# Substitutions in a nanobody designed against a ketosteroid isomerase-like protein

The target was a ketosteroid isomerase-like protein from Pseudomonadota. The site comprised its N-terminal helix, the following loop and a neighbouring strand.

Target sequence: MTTLTMDVLNKIIDAFNAHDVDTLVDSFAEDGEFLLAAGPDIWGTRLKGKAAIREALTKRFATTPDIQWTEGKNWIIGDKALSEWRVTATQPNGDKLDLRGCDLWEFRGDKIVKKDTYYKQIVK

Starting nanobody (VHH): QVQLVESGGGLVQAGGSLRLSCAASGFDVSKMPTAWFRRAPGKEREFVAAIGRSGSLKYYADSVKGRFTISRDHAKNTVSLQMNSLRPEDTAVYYCAARSRMGAKFARESRFKYWGQGTRVTVSA

Predicted structure:
């Protein structure tokens, strides 16, 4: 697989829903970045490289073992992609996560160089 | 009203092939991960193969890797298991299962909510 296709993107999304850390880490380029929706900076939290990404994903799936992304729609434009979805999870304290969000993706071939995640903010 | 119905089981000689089919109703096979499990006489049910929500990610038990292929047909709303190079130890009742949005480990049968009744495969020496 040397180019970005819907099958490449779908495999990655399936791996997120399967909590398959090995497949996910392998899907990133060596210099790939994962920008989390939350964090201290205007881009959230930046995870750079496979080791940081593996650690973060392992922790996420351990702490939110029922996390799922559903109702997805995806678009590919050259080596970039957009995915939108609904994320649900039960947090360790019992609180429910349930909101819509999206990822802006950049690829080099079939490897992720950037995954930039945004969540809708729910306000009362 | 999710229903799963397996078909395609039968008697086959070692080295032969069978294709199992799992017809789904009450849901779209593109909406839930689907798996095949099997139970040999006197044994616990074990994982065989799984296909992810999109169909792009597939998993196989080591014992069947390279011999079995899981696939889906969206137009027919079915998931299939092509079984080649069959061996007597593949003799079992084969079950199709589908899961809700809960949890991710495909090999653990407790994560699957919906099950078919099974189809028997007998592989003679």
């Amino acid at each position: 697989m040397t180019t970005l296709t819907m099958d490449v993107l779908n495999k990655i999304i399936d791996a997120f829903n399967a909590h398959d850390v090995d497949t996910l880490v392998d899907s990133f380029a060596e210099d790939g970045e994962f920008l989390l929706a939350a964090g201290p900076d205007i881009w959230g939290t930046r995870l750079k490289g496979k080791a940081a990404i593996r650690e973060a994903l392992t922790k996420r799936f351990a702490t939110t073992p029922d996390i799922q992304w559903t109702e997805g729609k995806n678009w590919i434009i050259g080596d970039k992609a957009l995915s939108e979805w609904r994320v649900t999870a039960t947090q360790p304290n019992g609180d429910k996560l349930d909101l819509r969000g999206c990822d802006l993706w950049e690829f080099r071939g079939d490897k992720i160089v950037k995954k930039d995640t945004y969540y809708k903010q729910i306000v009362k | 009203q999710v229903q799963l119905v397996e078909s395609g089981g039968g008697l086959v000689q070692a080295g032969g092939s069978l294709r199992l089919s799992c017809a789904a109703s009450g849901f779209d096979v593109s909406k839930m991960p689907t798996a095949w499990f099997r139970r040999a006489p006197g044994k616990e049910r074990e994982f065989v193969a799984a296909i992810g929500r999109s169909g792009s990610l597939k998993y196989y038990a080591d014992s069947v890797k390279g011999r079995f292929t899981i696939s889906r047909d969206h137009a027919k709303n079915t998931v299939s298991l092509q079984m080649n190079s069959l061996r007597p130890e593949d003799t079992a009742v084969y079950y199709c299962a589908a899961r809700s949005r809960m949890g991710a480990k495909f090999a653990r049968e407790s994560r699957f909510k919906y099950w078919g009744q099974g189809t028997r495969v007998t592989v003679s020496a």

Structures and outcomes were computed rather than measured, each effect coming from a comparison of predicted interfaces. Residues were numbered sequentially along each chain, without an antibody scheme.

Initially, the binder's CDR2 lay against target Asn10, Lys11, Asp14 and Ala15 on the helix, while CDR3 reached target His19 in the loop and Thr70 on the strand. Each mutant was made from, and compared with, the best design so far, called the working design.

(1) G52R, R53G and G55D altered CDR2, where both glycines grazed target Asp14 and Arg53 hydrogen-bonded to target Gln68 and the Trp69 backbone. The predicted effect was negative. No reliable pose emerged, but losing the arginine's reach to the strand and adding an acid near Asp14 were plausible costs.

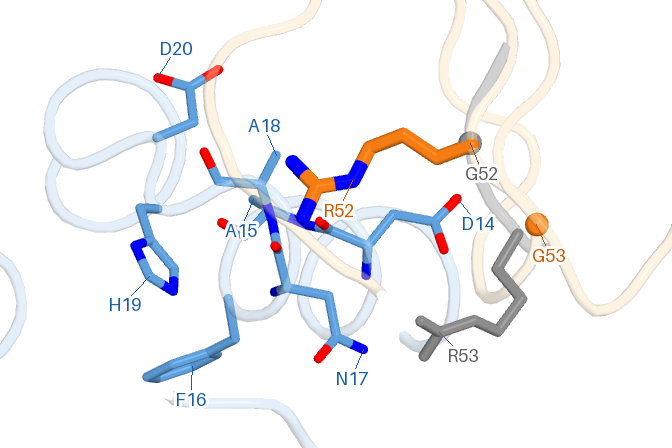
R53G and G52R overlaid on the earlier pose near target Asp14 and Asn17, with old side chains gray, new ones orange and target residues blue. These views use one predicted model apiece and draw its polar contacts as dashes; the discussion ignores those that don't recur across predictions.

(2) S54N and F106N replaced a serine that met target Asn10 and bonded to Asp14 through both backbone and hydroxyl, and a phenylalanine that brushed target Ala18. The calculation disfavored the pair. Its placement was uncertain; the longer amide may have failed to reproduce serine's compact hold on the carboxylate.

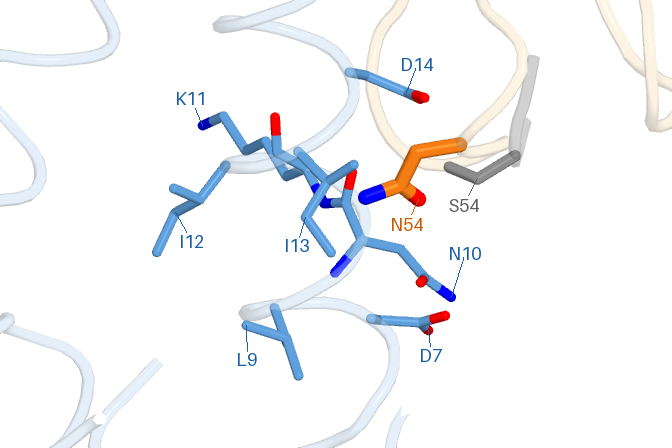
S54N overlaid on the earlier pose near target Asn10 and Asp14.

(3) S56K and L57Q changed two helix contacts: Ser56 rested on target Asn10 and Lys11, while Leu57 covered target Lys11, Asp14 and Ala15 and made a backbone hydrogen bond to Asp14. The modelled interaction weakened, leaving no dependable pose. Repulsion from Lys11 and a loss of nonpolar packing were possible causes.

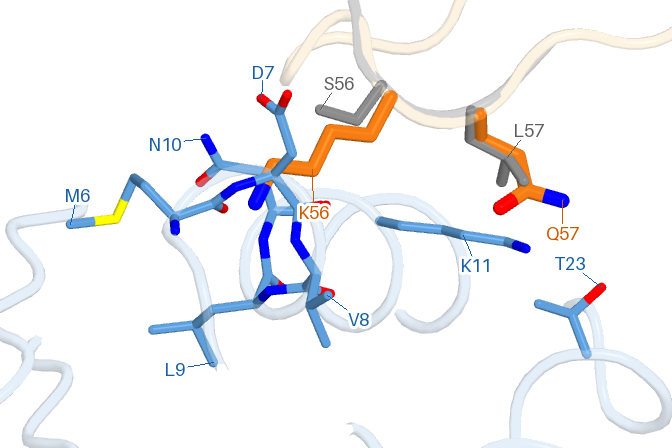
L57Q and S56K overlaid on the earlier pose near target Asn10 and Lys11.

(4) G52Y, Y59M and A104F were combined. Gly52 had bordered target Asp14, Tyr59 had contacted target Ala18 and hydrogen-bonded to Asp20, and Ala104 had leaned on target His19. This mutant came out behind in the prediction. Its contacts were unresolved, although methionine lacked the hydroxyl needed for the Asp20 bond.

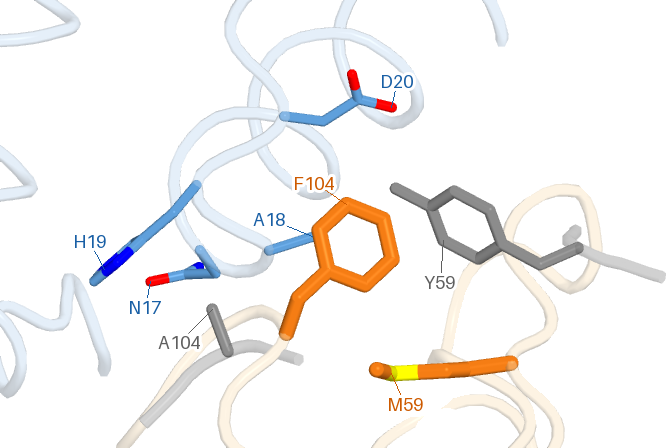
A104F and Y59M near target Ala18, His19 and Asp20.

(5) G52S added a hydroxyl beside target Asp14, and L57I reshaped the side chain covering target Lys11 and Ala15. Together they were expected to hurt. No firm pose resulted; isoleucine's branching near the backbone might have fitted poorly, but the serine could equally have been responsible.

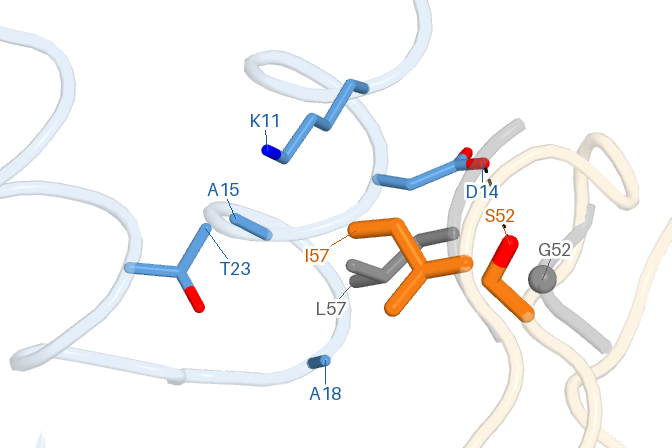
L57I and G52S near target Lys11, Asp14 and Ala15.

(6) G52L and R101I put aliphatic groups in place of the glycine near target Asp14 and the CDR3 arginine lying on target Thr70. The prediction placed this mutant behind the working design. Without a trustworthy pose, the contacts offered no explanation.

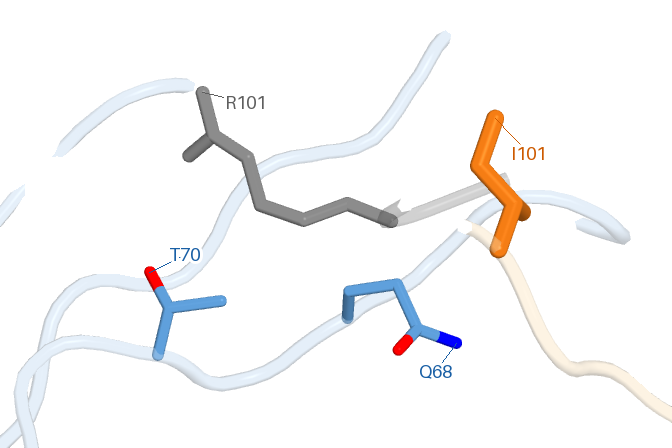
R101I near target Gln68 and Thr70.

(7) R53N, S56D and L57H replaced the arginine bonded to the target strand and both residues flanking target Lys11. Their predicted effect was negative, and the binder's position was uncertain. Asparagine may have been too short to reach the strand, and histidine too polar for the leucine's place.

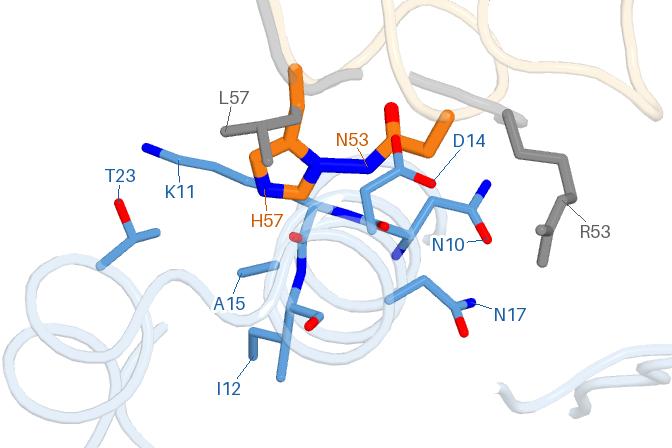
L57H and R53N overlaid on the earlier pose near target Lys11, Asp14 and Asn17.

(8) L57F enlarged the leucine on the target helix, while A104G and F106G removed side chains touching target His19 and, faintly, Ala18. The set was disfavored by the calculation. No new contacts could be assigned, but two glycines could have loosened CDR3, or the ring could have crowded the helix.

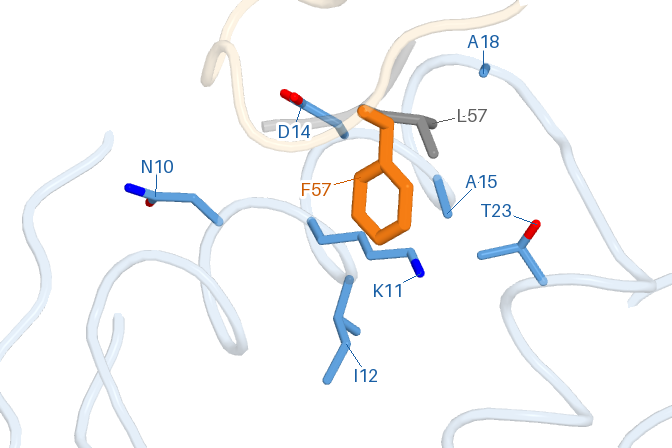
L57F overlaid on the earlier pose near target Lys11, Asp14 and Ala15.

(9) S54Y and L57D exchanged two residues that hydrogen-bonded to target Asp14. A weaker modelled interaction followed, with no settled pose. Tyrosine probably could not place its hydroxyl where serine had, and the new aspartate risked repelling Asp14.

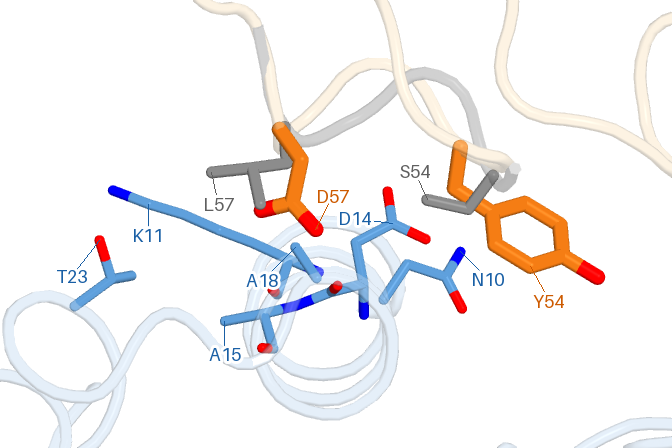
S54Y and L57D overlaid on the earlier pose near target Asn10 and Asp14.

(10) G52R, S54E and Y59T altered two neighbours of target Asp14 and the tyrosine bonded to target Asp20. The combination was expected to hurt. Although its geometry was unreliable, glutamate would have replaced a hydrogen-bond donor with a repelling charge, and threonine was probably too short to reach Asp20.

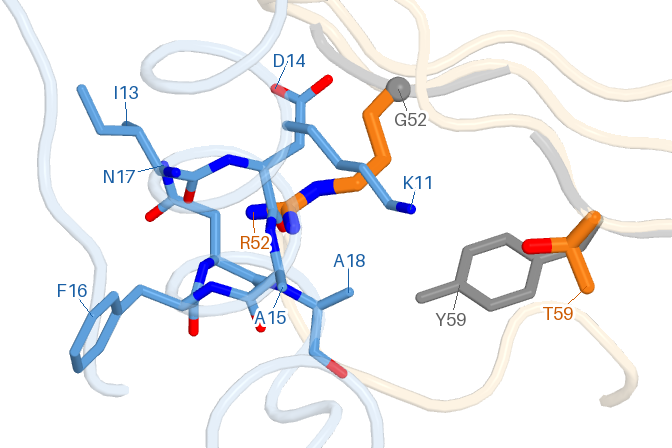
G52R and Y59T overlaid on the earlier pose near target Asp14 and Ala18.

(11) G52N and R101T introduced neutral polar groups where glycine had skimmed target Asp14 and arginine had met target Thr70. The calculation disfavored them. The binder could not be placed with confidence, and the cause remained unclear.

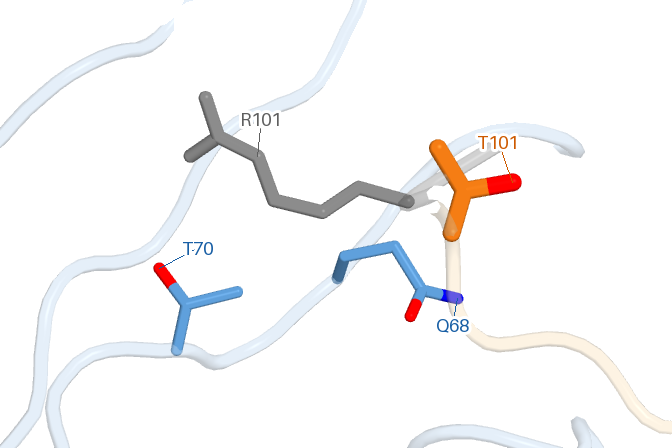
R101T overlaid on the earlier pose near target Gln68 and Thr70.

(12) R53S, L57F and A104H changed contacts with the target's strand, helix and His19, respectively. The modelled interaction became weaker, and no credible pose was found. Serine's short reach was one possible cause, inseparable from the effects of the two added rings.

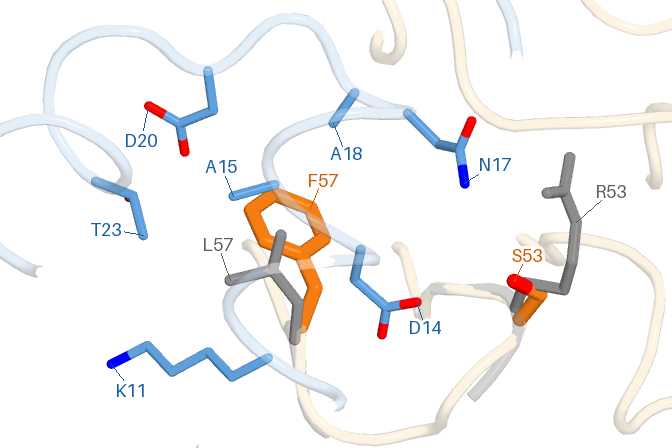
L57F and R53S overlaid on the earlier pose near target Asp14, Ala15 and Asn17.

(13) L57R and A104V replaced the leucine against target Lys11, Asp14 and Ala15 and the alanine against target His19. The mutant fell behind in the prediction, with its contacts undetermined. Arginine could in principle have paired with Asp14, but its length and the nearby Lys11 charge may have worked against it.

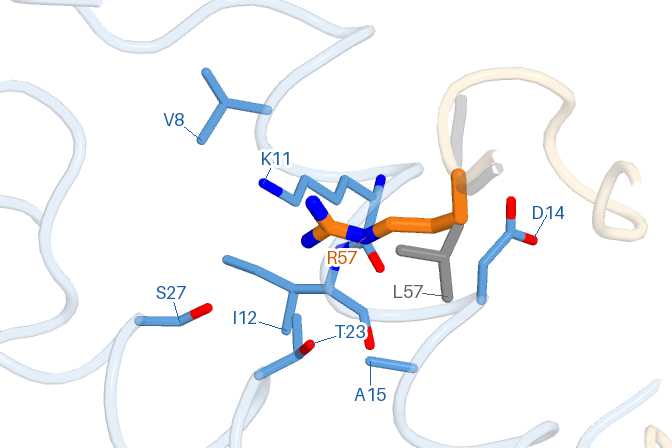
L57R overlaid on the earlier pose near target Lys11 and Asp14.

(14) R53K kept the charge of the arginine bonded to target Gln68 and Trp69, and G55P replaced a glycine at the edge of target Asp14. The predicted effect was negative. The pose was doubtful; lysine may have lacked arginine's hydrogen-bonding geometry, or proline may have distorted the CDR2 turn.

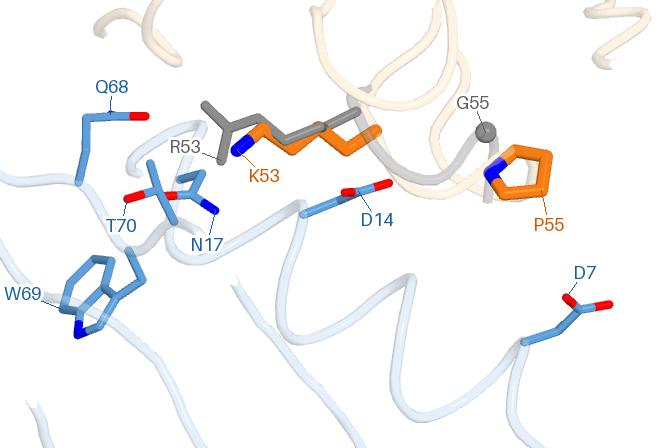
R53K and G55P overlaid on the earlier pose near target Asp14, Gln68 and Trp69.

(15) G52M and M102P replaced the glycine grazing target Asp14 and a CDR3 methionine with no persistent target contact. The pair was favored by the calculation and succeeded the starting sequence as the working design. Met52 now packed against target Asp14, and Pro102 against target His19. The flexible methionine may have filled space beside the helix, while proline may have stiffened CDR3 and offered its ring to the histidine. Neither substitution was tested alone, so neither could take the credit, but position 52 evidently had room for a side chain in this setting.

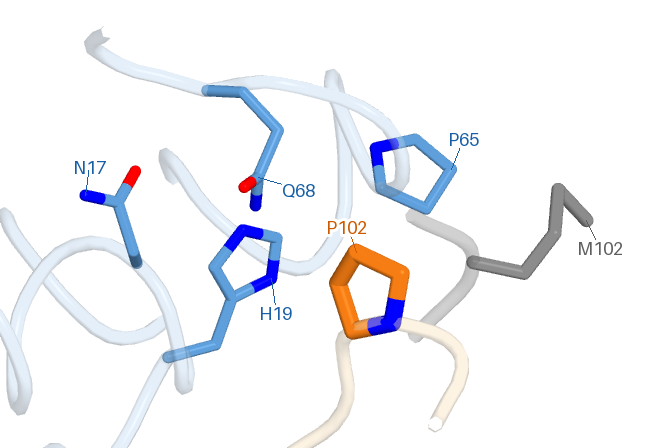
M102P near target His19 and Pro65, with the earlier binder overlaid on the mutant's pose.

(16) R53L, S56D and L57Q were added to the design carrying Met52 and Pro102. There, Arg53 bonded to target Gln68, Ser56 bonded to target Asp7 and touched Asn10 and Lys11, and Leu57 still covered the helix. The modelled interaction was much weaker, and the substitutions were dropped. No reliable pose remained, but the likely costs were a lost bond to Gln68, an acid facing Asp7 and poorer nonpolar packing.

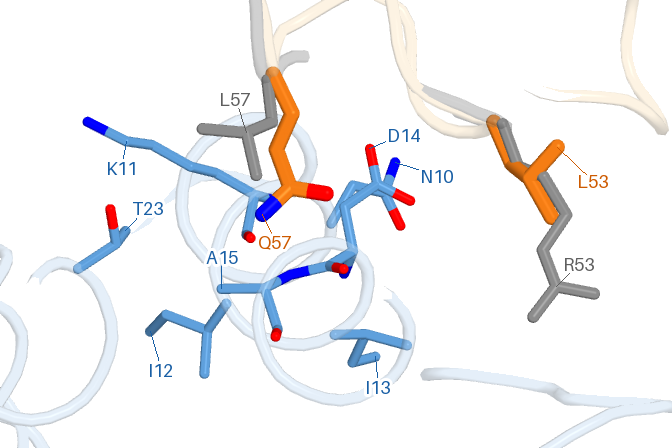
L57Q and R53L overlaid on the earlier pose near target Lys11, Asp14 and Ala15.

(17) V29L and T34A changed CDR1 residues with no lasting target contact, and S56A removed the hydroxyl bonded to target Asp7. This mutant came out far ahead in the prediction, and all three substitutions were kept. Ala56 still lay on target Asn10 and Lys11, and its backbone now hydrogen-bonded to Asp14. Binder Arg53 regained its bond to the target Trp69 backbone, and binder Phe106 settled against target Ala18. The smaller alanine may have let CDR2 sit better on the helix, although the CDR1 substitutions could have contributed indirectly by adjusting the loops.

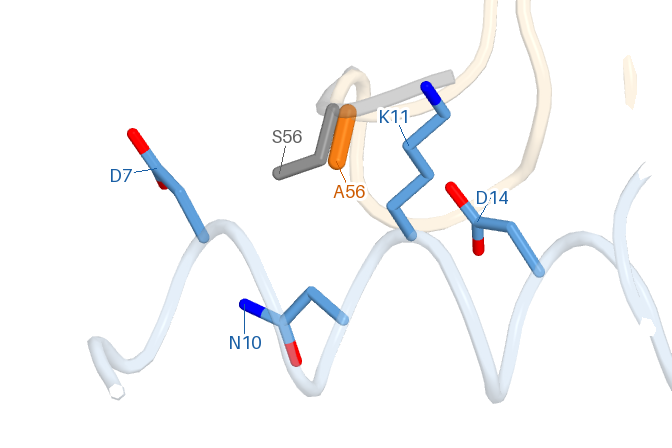
S56A near target Asp7, Asn10, Lys11 and Asp14.

The best design overall carried V29L, T34A, G52M, S56A and M102P. The calculation strongly favored it over the start, and its interface was predicted with moderate confidence.

Final sequence: QVQLVESGGGLVQAGGSLRLSCAASGFDLSKMPAAWFRRAPGKEREFVAAIMRSGALKYYADSVKGRFTISRDHAKNTVSLQMNSLRPEDTAVYYCAARSRPGAKFARESRFKYWGQGTRVTVSA

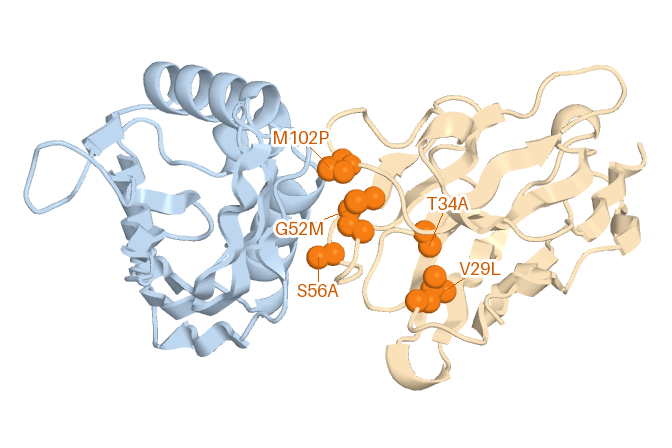
The final complex, with the target pale blue, the binder pale orange and side chains differing from the start as orange spheres.

The predictions favored a binder whose CDR2 surrounded target Asp14 with neutral hydrogen-bond donors: the Ser54 hydroxyl and the backbones of Ser54, Ala56 and Leu57. The preferred side chains were small at binder positions 54 and 56, with leucine at 57 covering the helix and methionine at 52 resting on Asp14. Around this core, the long Arg53 reached the target Trp69 backbone and the Tyr59 hydroxyl reached target Asp20. In CDR3, the nonpolar rings of Pro102 and Phe106 met target His19 and Ala18.

The predictions disfavored combinations that brought acids into CDR2 near target Asp7 and Asp14, enlarged binder residues 54 to 56, or replaced binder Arg53, Leu57 or Tyr59, even when the first two were exchanged for lysine or isoleucine. Because every mutant carried several substitutions, these preferences were firmer for the combinations than for any single position.